Substitutions in a minibinder against a pineapple autophagy-related protein

The target was an autophagy-related protein from pineapple, Ananas comosus, with this sequence: MRQMLPFKEEFTFEERLQESKDILAKYPDRVPVVVERFSRTDLPEMEKRKFLVPCDMTVGQFIHILRSRLHLPSGKALFIFIQDTLPQTASIMDSMYQQYKDEDGFLYMCYSSEKTFG

The starting design was a helical minibinder of 89 residues: PSAFEEIRRQLRRVKRMYAKLLSPEERRRLDRILDEIEEIAREAERRGNEEILVALYYAVLALLFVEAEEVIREAEEVYEEFKRLLEAQ

Predicted complex (target, then binder):
Amino acid sequence: MRQMLPFKEEFTFEERLQESKDILAKYPDRVPVVVERFSRTDLPEMEKRKFLVPCDMTVGQFIHILRSRLHLPSGKALFIFIQDTLPQTASIMDSMYQQYKDEDGFLYMCYSSEKTFG
Amino acid sequence: PSAFEEIRRQLRRVKRMYAKLLSPEERRRLDRILDEIEEIAREAERRGNEEILVALYYAVLALLFVEAEEVIREAEEVYEEFKRLLEAQ
Repeated sequence: MRQMLPFKEEFTFEERLQESKDILAKYPDRVPVVVERFSRTDLPEMEKRKFLVPCDMTVGQFIHILRSRLHLPSGKALFIFIQDTLPQTASIMDSMYQQYKDEDGFLYMCYSSEKTFG
Repeated sequence: PSAFEEIRRQLRRVKRMYAKLLSPEERRRLDRILDEIEEIAREAERRGNEEILVALYYAVLALLFVEAEEVIREAEEVYEEFKRLLEAQ
């Protein structure tokens, strides 16, 4: 069984920085986002963790896309965190990117079925 | 605006956002697939099937999230899925 390493453990800082720069140059109307599963959740792992998210999309719209990718039934809880904070669903993804992007140029998010971090 | 109108807007956006990133042949292939998806949306609208329209809206929106190398394959998958859903009605 192959175990997926966290994105920052699988790739060096230099690799991630170069990739985010390449993405931003090629897709200036998107922001690069890495979405990873919280280790203690009962939610499934996504096949894809790297997304090119349109700058003008709301967090709520992005959550809806993620629910579809996870095939979550109606009523199953999904929470998205940026740096242990729940962003407002009306927030714009570009605003979240500018405020919380990592030094490597990616915005990191994690998802869980529970609202609290331990 | 209606879910159908929003689907049409997003389909045009997909065409524009990937046009410069694709070869002329790839662009023609993508345009044909997106036109077929629009016809699925038009039929769903004619039938008043709001559930299919809402699901299709988000499926089309998701096409904006992928790298250029994947967009044709992803669009083909959307078309096939919703063609089957519409035919099952």

The site on the target had a hydrophobic centre, where strand residues F51 to P54 met M57 in a loop and I65 on a helix. Around it lay Y27, D56, Q61, H64 and the basic residues K26, R30, K48 and R69. All structures and binding outcomes here were predictions, untested by experiment.

Trial 1. V54F replaced a valine on binder helix 3 that made no consistent contact with the target. The variant was predicted to be practically indistinguishable from the starting design, which remained the current lead. The new ring reached target H64, but that contact apparently added little.

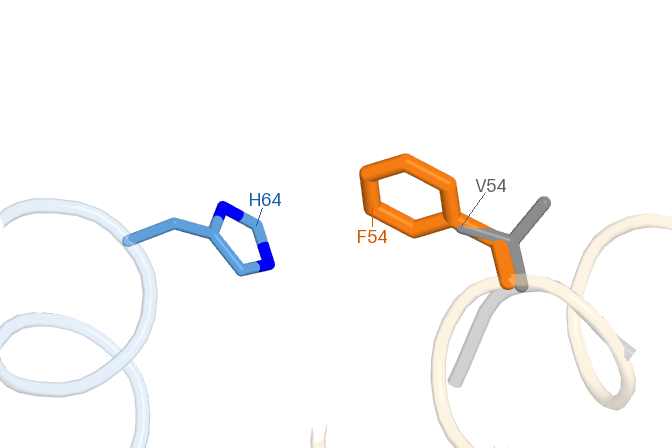
V54F beside target H64, with the old side chain in gray, the new one in orange and the target in blue. Here and below, any dashes link polar atoms that lie close in one sampled model; a bond that most other predictions lack is treated as absent in the text.

Trial 2. E70K+E74G removed two helix 4 glutamates, both of which grazed target K48. Predicted affinity was reduced, and the pair was dropped. Binder K70 put a positive charge near that lysine, G74 made no stable contact, and packing on target I65 and Y27 thinned. Charge repulsion was a plausible cause, although glycine could also have weakened the helix.

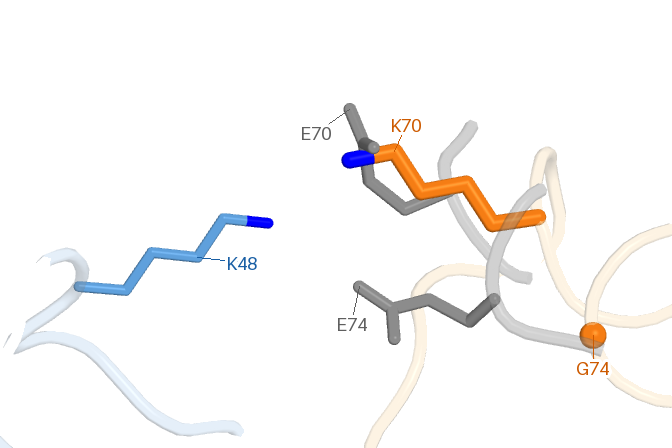
E70K+E74G, shown with target K48.

Trial 3. E67D+E74H shortened the binder loop glutamate that lay against target Y27 and L52, and replaced the one grazing target K48. The variant was modelled as binding far less tightly than the current lead. Binder D67 only brushed the old partners, H74 had none, and L61 and A62 came away from target I65. This trial could not divide the loss between the substitutions.

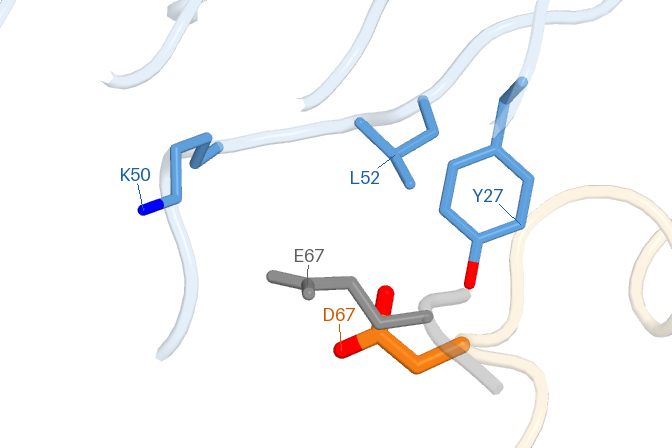
E67D, shown with target Y27, K50 and L52.

Trial 4. L21Y+L64M changed a helix 1 leucine resting on target K26 and Y27, and a helix 3 leucine that touched target P54 and hydrogen-bonded through its backbone to target R30. The pair seemed favorable to predicted binding and gave the new current lead. Binder Y21 kept its packing and added a hydrogen bond to the backbone of target K26, while M64 reproduced the leucine's contacts. The backbone of binder V66 also engaged target R30. The tyrosine hydroxyl offered an attractive explanation, but neither substitution was tested alone.

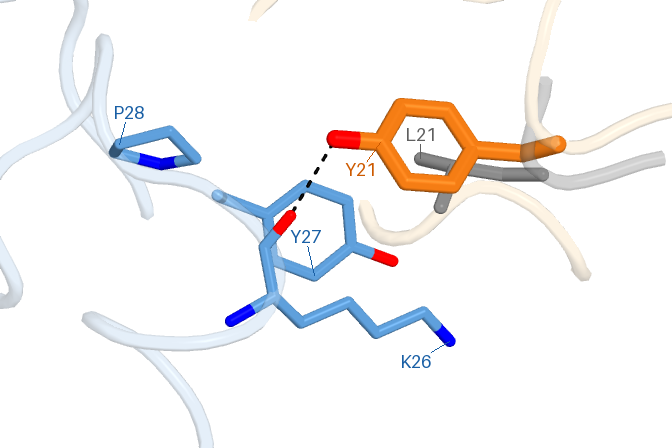
L21Y, shown with target K26, Y27 and P28.

Trial 5. R13H replaced the helix 1 arginine that formed a salt bridge with target D56. The prediction was for looser binding than the current lead, so arginine stayed. Histidine found no lasting partner, and binder Y18 and V66 lost their hydrogen bonds to target R30. Shorter and mostly neutral, it probably could not secure this edge of the interface.

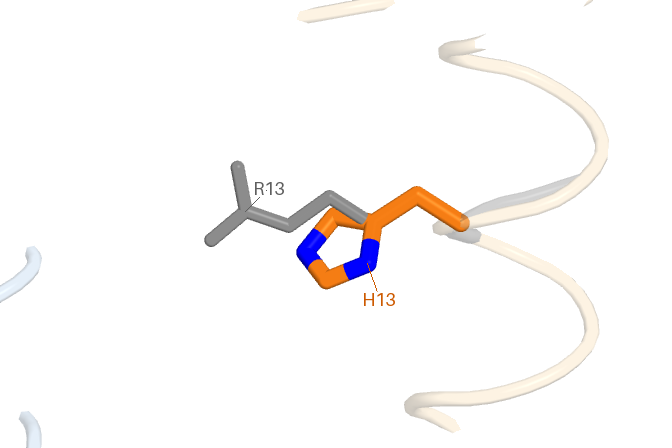
R13H, with the old binder laid onto the new pose and no target residue near enough to draw.

Trial 6. A55N put a polar amide in place of a helix 3 alanine that had no regular partner on the target. Computed affinity improved, and the substitution was carried forward. The asparagine had no such partner either, so the contacts did not explain the gain.

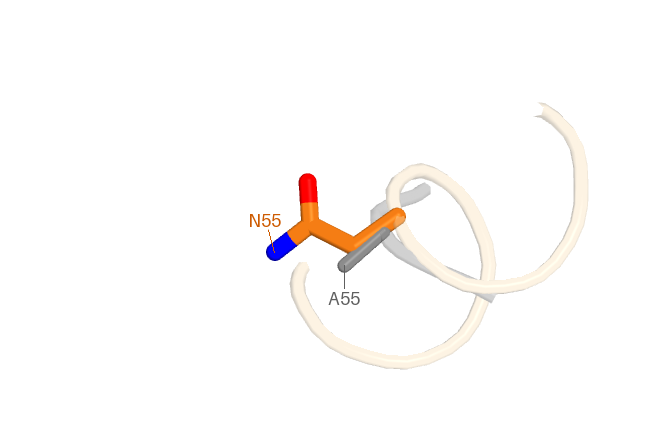
A55N, with no target residue close enough to be shown.

Trial 7. Y21R+Y58A removed two binder tyrosines, the first against target K26 and Y27, the second across target Q61, H64 and I65. This variant was expected to bind far less tightly than the current lead. Binder R21 preserved the hydrogen bond to the target backbone but brought positive charge near target R30, and A58 merely skimmed target S68. Repulsion and lost aromatic packing may both have contributed.

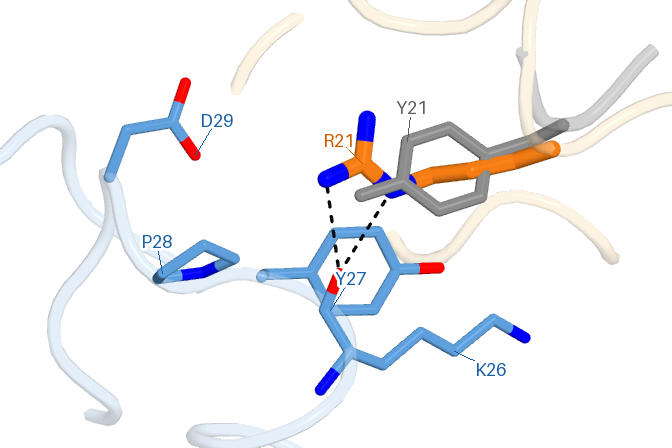
Y21R, shown with target K26, Y27, P28 and D29.

Trial 8. A62V+E74L changed an alanine in marginal contact with target I65 and R69, and a glutamate that, in the current lead, formed a salt bridge with target K48. The combination appeared unfavorable to modelled binding and was set aside. Binder V62 settled against target I65, while L74 made no sustained contact. Losing an acid near the lysine may have outweighed the extra packing.

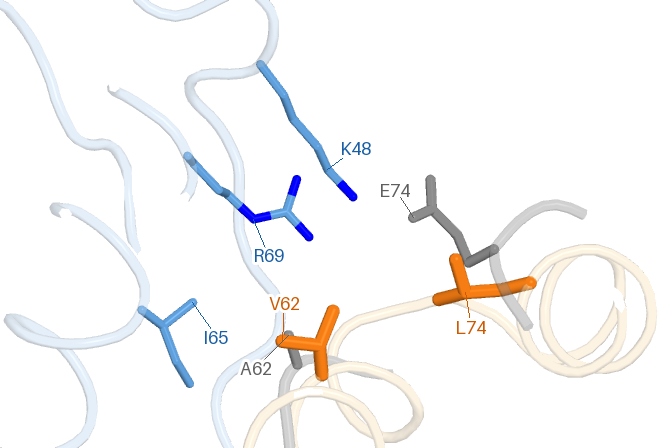
A62V+E74L, shown with target K48, I65 and R69.

Trial 9. Y21K+L61K+E67L replaced the tyrosine on target K26 and Y27, a leucine on target M57, and the loop glutamate on target Y27. Binding was predicted to be much looser than for the current lead. Binder K21 lacked the tyrosine's hydrogen bond, K61 lay against target I65, and L67 moved to target I23 and L52. The polar links from binder R13 and Y18 also disappeared. A lysine on the hydrophobic centre was one likely cost among several.

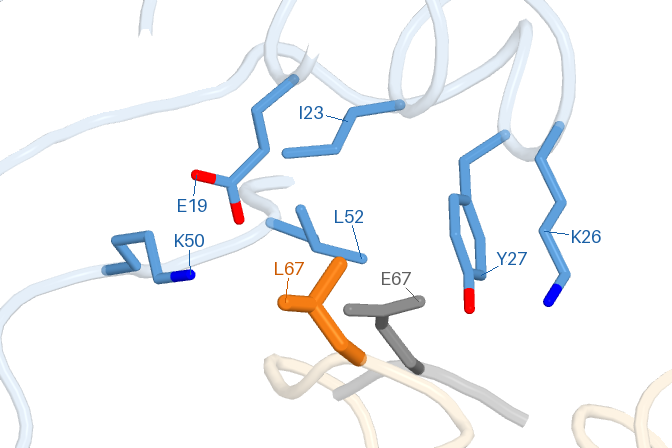
E67L, shown with target E19, I23, K26, Y27, K50 and L52.

Trial 10. E67A cut the loop glutamate lying against target Y27 back to a methyl group. Predicted affinity fell sharply, and the current lead stood. Alanine scarcely reached target Y27 and L52, and new packing of binder Y18 on target R30 did not compensate. This single substitution showed that the side chain mattered, perhaps for its reach, its negative charge near a basic rim, or both.

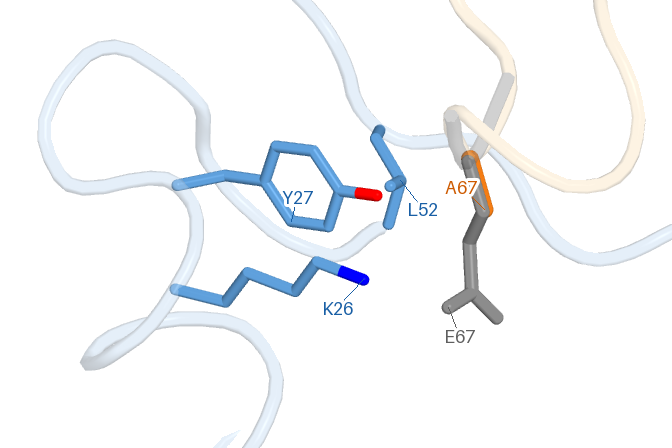
E67A, shown with target K26, Y27 and L52.

Trial 11. M17L+Y18W+F65K altered two helix 1 residues that contacted target R30, along with the phenylalanine seated among target F51, V53, P54, M57, F62 and I65. The variant was computed to bind far less tightly than the current lead. It could not be placed reliably on the target, so its contacts were unknown. Burying a lysine in that hydrophobic pocket was the natural suspect, though the other substitutions could not be cleared.

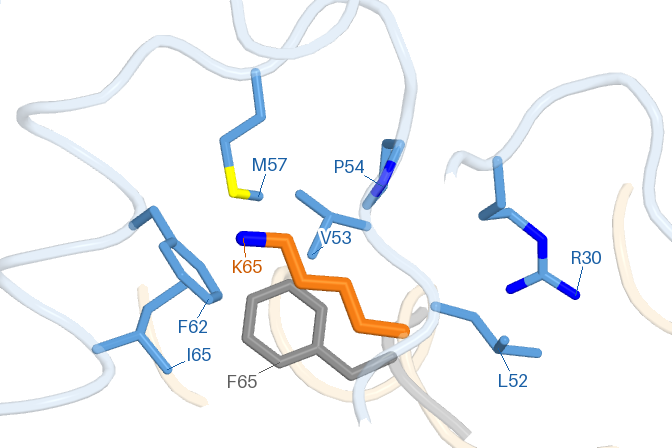
F65K, with the variant laid onto the earlier design's pose, among target R30, L52, V53, P54, M57, F62 and I65.

Trial 12. E67D, now alone, shortened the glutamate that rested on target Y27. It seemed inconsequential for predicted binding and was not kept. Aspartate held on to that ring, hydrogen-bonded to it, and formed a salt bridge with target K26 as binder E69 lost its own. Set beside the alanine result, this suggested that the carboxylate mattered more than chain length. It also cast suspicion on E74H in trial 3, although the background had since changed.

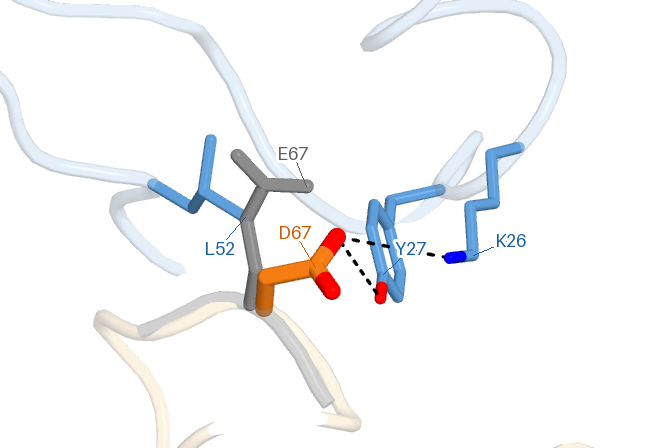
E67D, shown with target K26, Y27 and L52.

Trial 13. E70D shortened a helix 4 glutamate that had no persistent target contact in the current lead. The variant was predicted to bind more tightly and became the current lead. Aspartate made no persistent contact either, and the salt bridge from binder E69 to target K26 was lost. Nothing in these contacts accounted for the improvement.

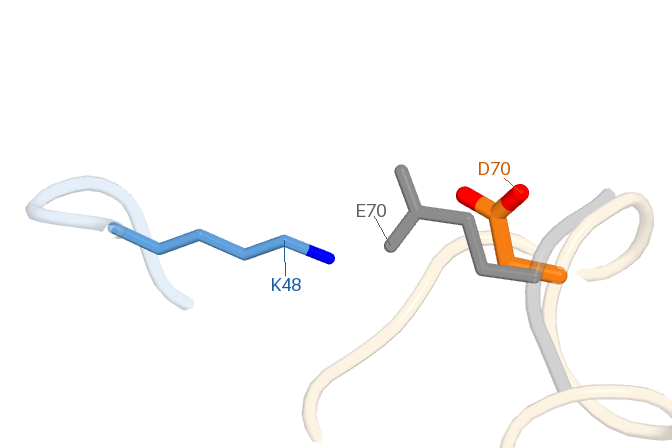
E70D, shown with target K48.

Trial 14. Y58M+A62L+E67I replaced the tyrosine spanning target Q61, H64 and I65, the alanine on target I65, and the glutamate on target Y27. Modelled affinity was greatly reduced, and the set was discarded. The binder shifted, with M58 on target H64, I65 and S68, L62 on target F51, I65 and R69, and I67 on target I23 and L52. Helix 1 meanwhile lost its links to target D56 and R30. The added hydrophobic packing seemed a poor exchange for those links and the loop carboxylate.

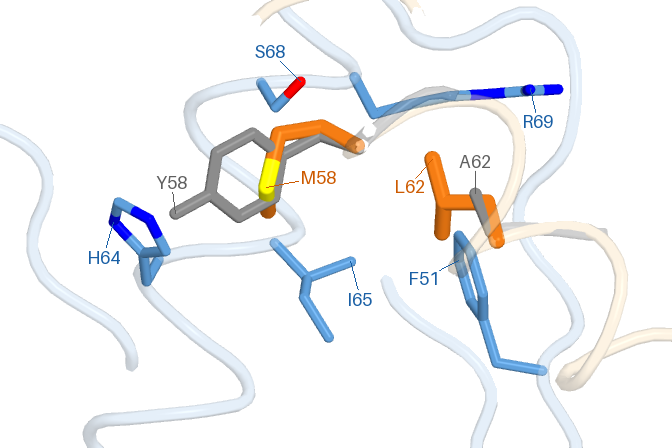
Y58M+A62L, with the old binder laid onto the new pose, beside target F51, H64, I65, S68 and R69.

Trial 15. M17F+Y57E+R73F changed a methionine against target R30, a tyrosine just touching target Q61, and an arginine close to the like charge of target K48. The variant was expected to bind much less tightly than the current lead. Binder F17 lay on target D29 and R30, E57 and F73 found no firm contacts, and E67 came near the acidic target E19. Any relief from removing the arginine was apparently overwhelmed, but no single cause stood out.

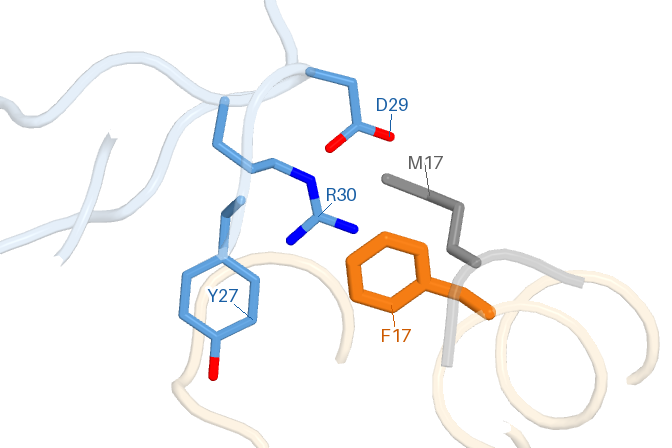
M17F, shown with target Y27, D29 and R30.

Trial 16. E74D shortened the glutamate that formed the salt bridge with target K48. It appeared to make little difference to computed binding, and glutamate was retained. Aspartate hardly reached the lysine, so the close salt bridge looked dispensable. Negative charge in the vicinity may have sufficed, which would fit the losses in combinations that put glycine, histidine or leucine here.

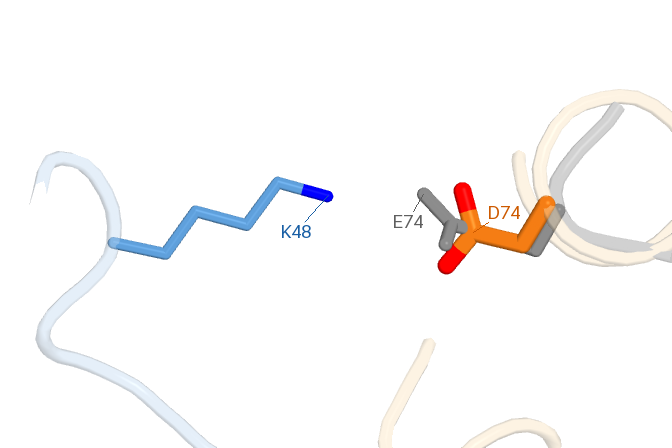
E74D, shown with target K48.

Trial 17. V54F+Y58V+F65V changed three helix 3 residues: a valine with no regular contact, the tyrosine across target Q61, H64 and I65, and the phenylalanine in the hydrophobic pocket. The prediction was for tighter binding, and this became the current lead. Binder F54 and V58 both met target H64, and L61 moved from target M57 to Q61 and I65. Binder V65 still touched target F51, V53, M57 and I65 and kept the backbone hydrogen bond to target L52. Since V54F alone had been neutral in the starting design, the gain may have come from redistributing bulk along the helix.

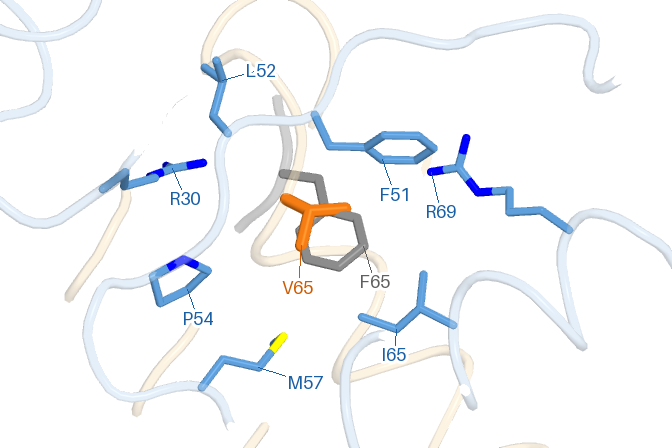
F65V, shown with target R30, F51, L52, P54, M57, I65 and R69.

Trial 18. Y18F removed the hydroxyl from a tyrosine that both lay against target R30 and hydrogen-bonded to it. Predicted affinity was essentially unchanged, so tyrosine stayed. Phenylalanine kept the packing, and binder L61 regained target M57. The ring seemed sufficient without the hydrogen bond.

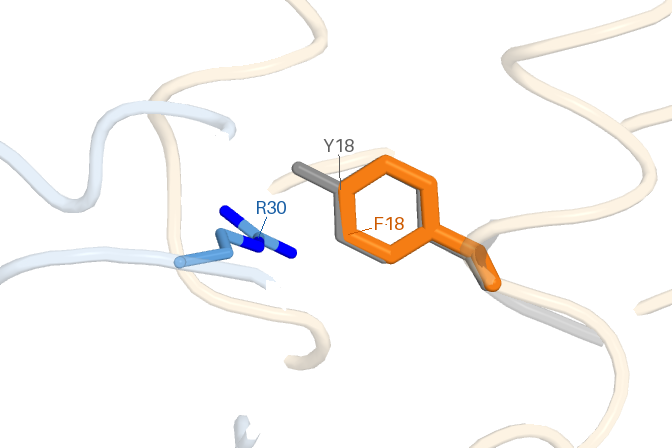
Y18F, shown with target R30.

The best design came from trial 17 and carried L21Y+V54F+A55N+Y58V+L64M+F65V+E70D. It had a confidently modelled interface and was predicted to bind far better than the start. Its sequence was: PSAFEEIRRQLRRVKRMYAKYLSPEERRRLDRILDEIEEIAREAERRGNEEILFNLYVAVLALMVVEAEDVIREAEEVYEEFKRLLEAQ

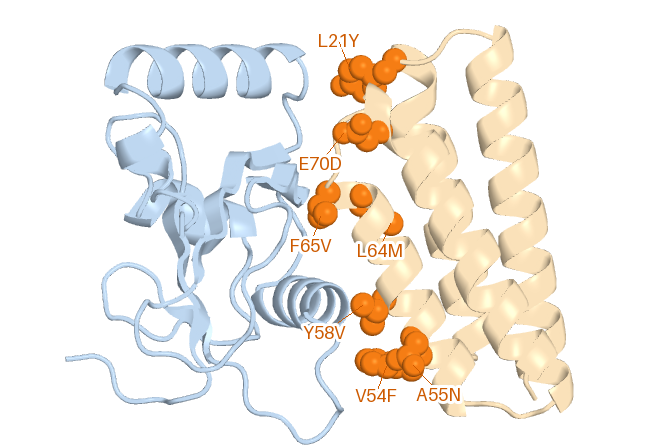
The final complex, with the target in pale blue, the binder in pale orange and side chains that differ from the start as orange spheres.

Taken together, the predictions favored a nonpolar face on binder helix 3, with F54 and V58 against target H64, L61 and A62 against target I65, and M64 against target P54. Binder position 65 occupied the central pocket and paired its backbone with target L52. Phenylalanine served there, as did valine in the company of F54 and V58.

Around that core, the predictions favored arginine at binder position 13 for target D56, an aromatic ring at 18 for target R30, tyrosine at 21 for target K26 and Y27, and an acid of either length at 67 and probably at 74. Binder N55 and D70 helped for reasons the contacts did not reveal. The clearest things to avoid were losing R13 or the carboxylate at 67. On the weaker evidence of combined substitutions, the predictions also disfavored lysine at binder positions 61 and 65, and added positive charge at 21 or 70, facing the target's basic rim.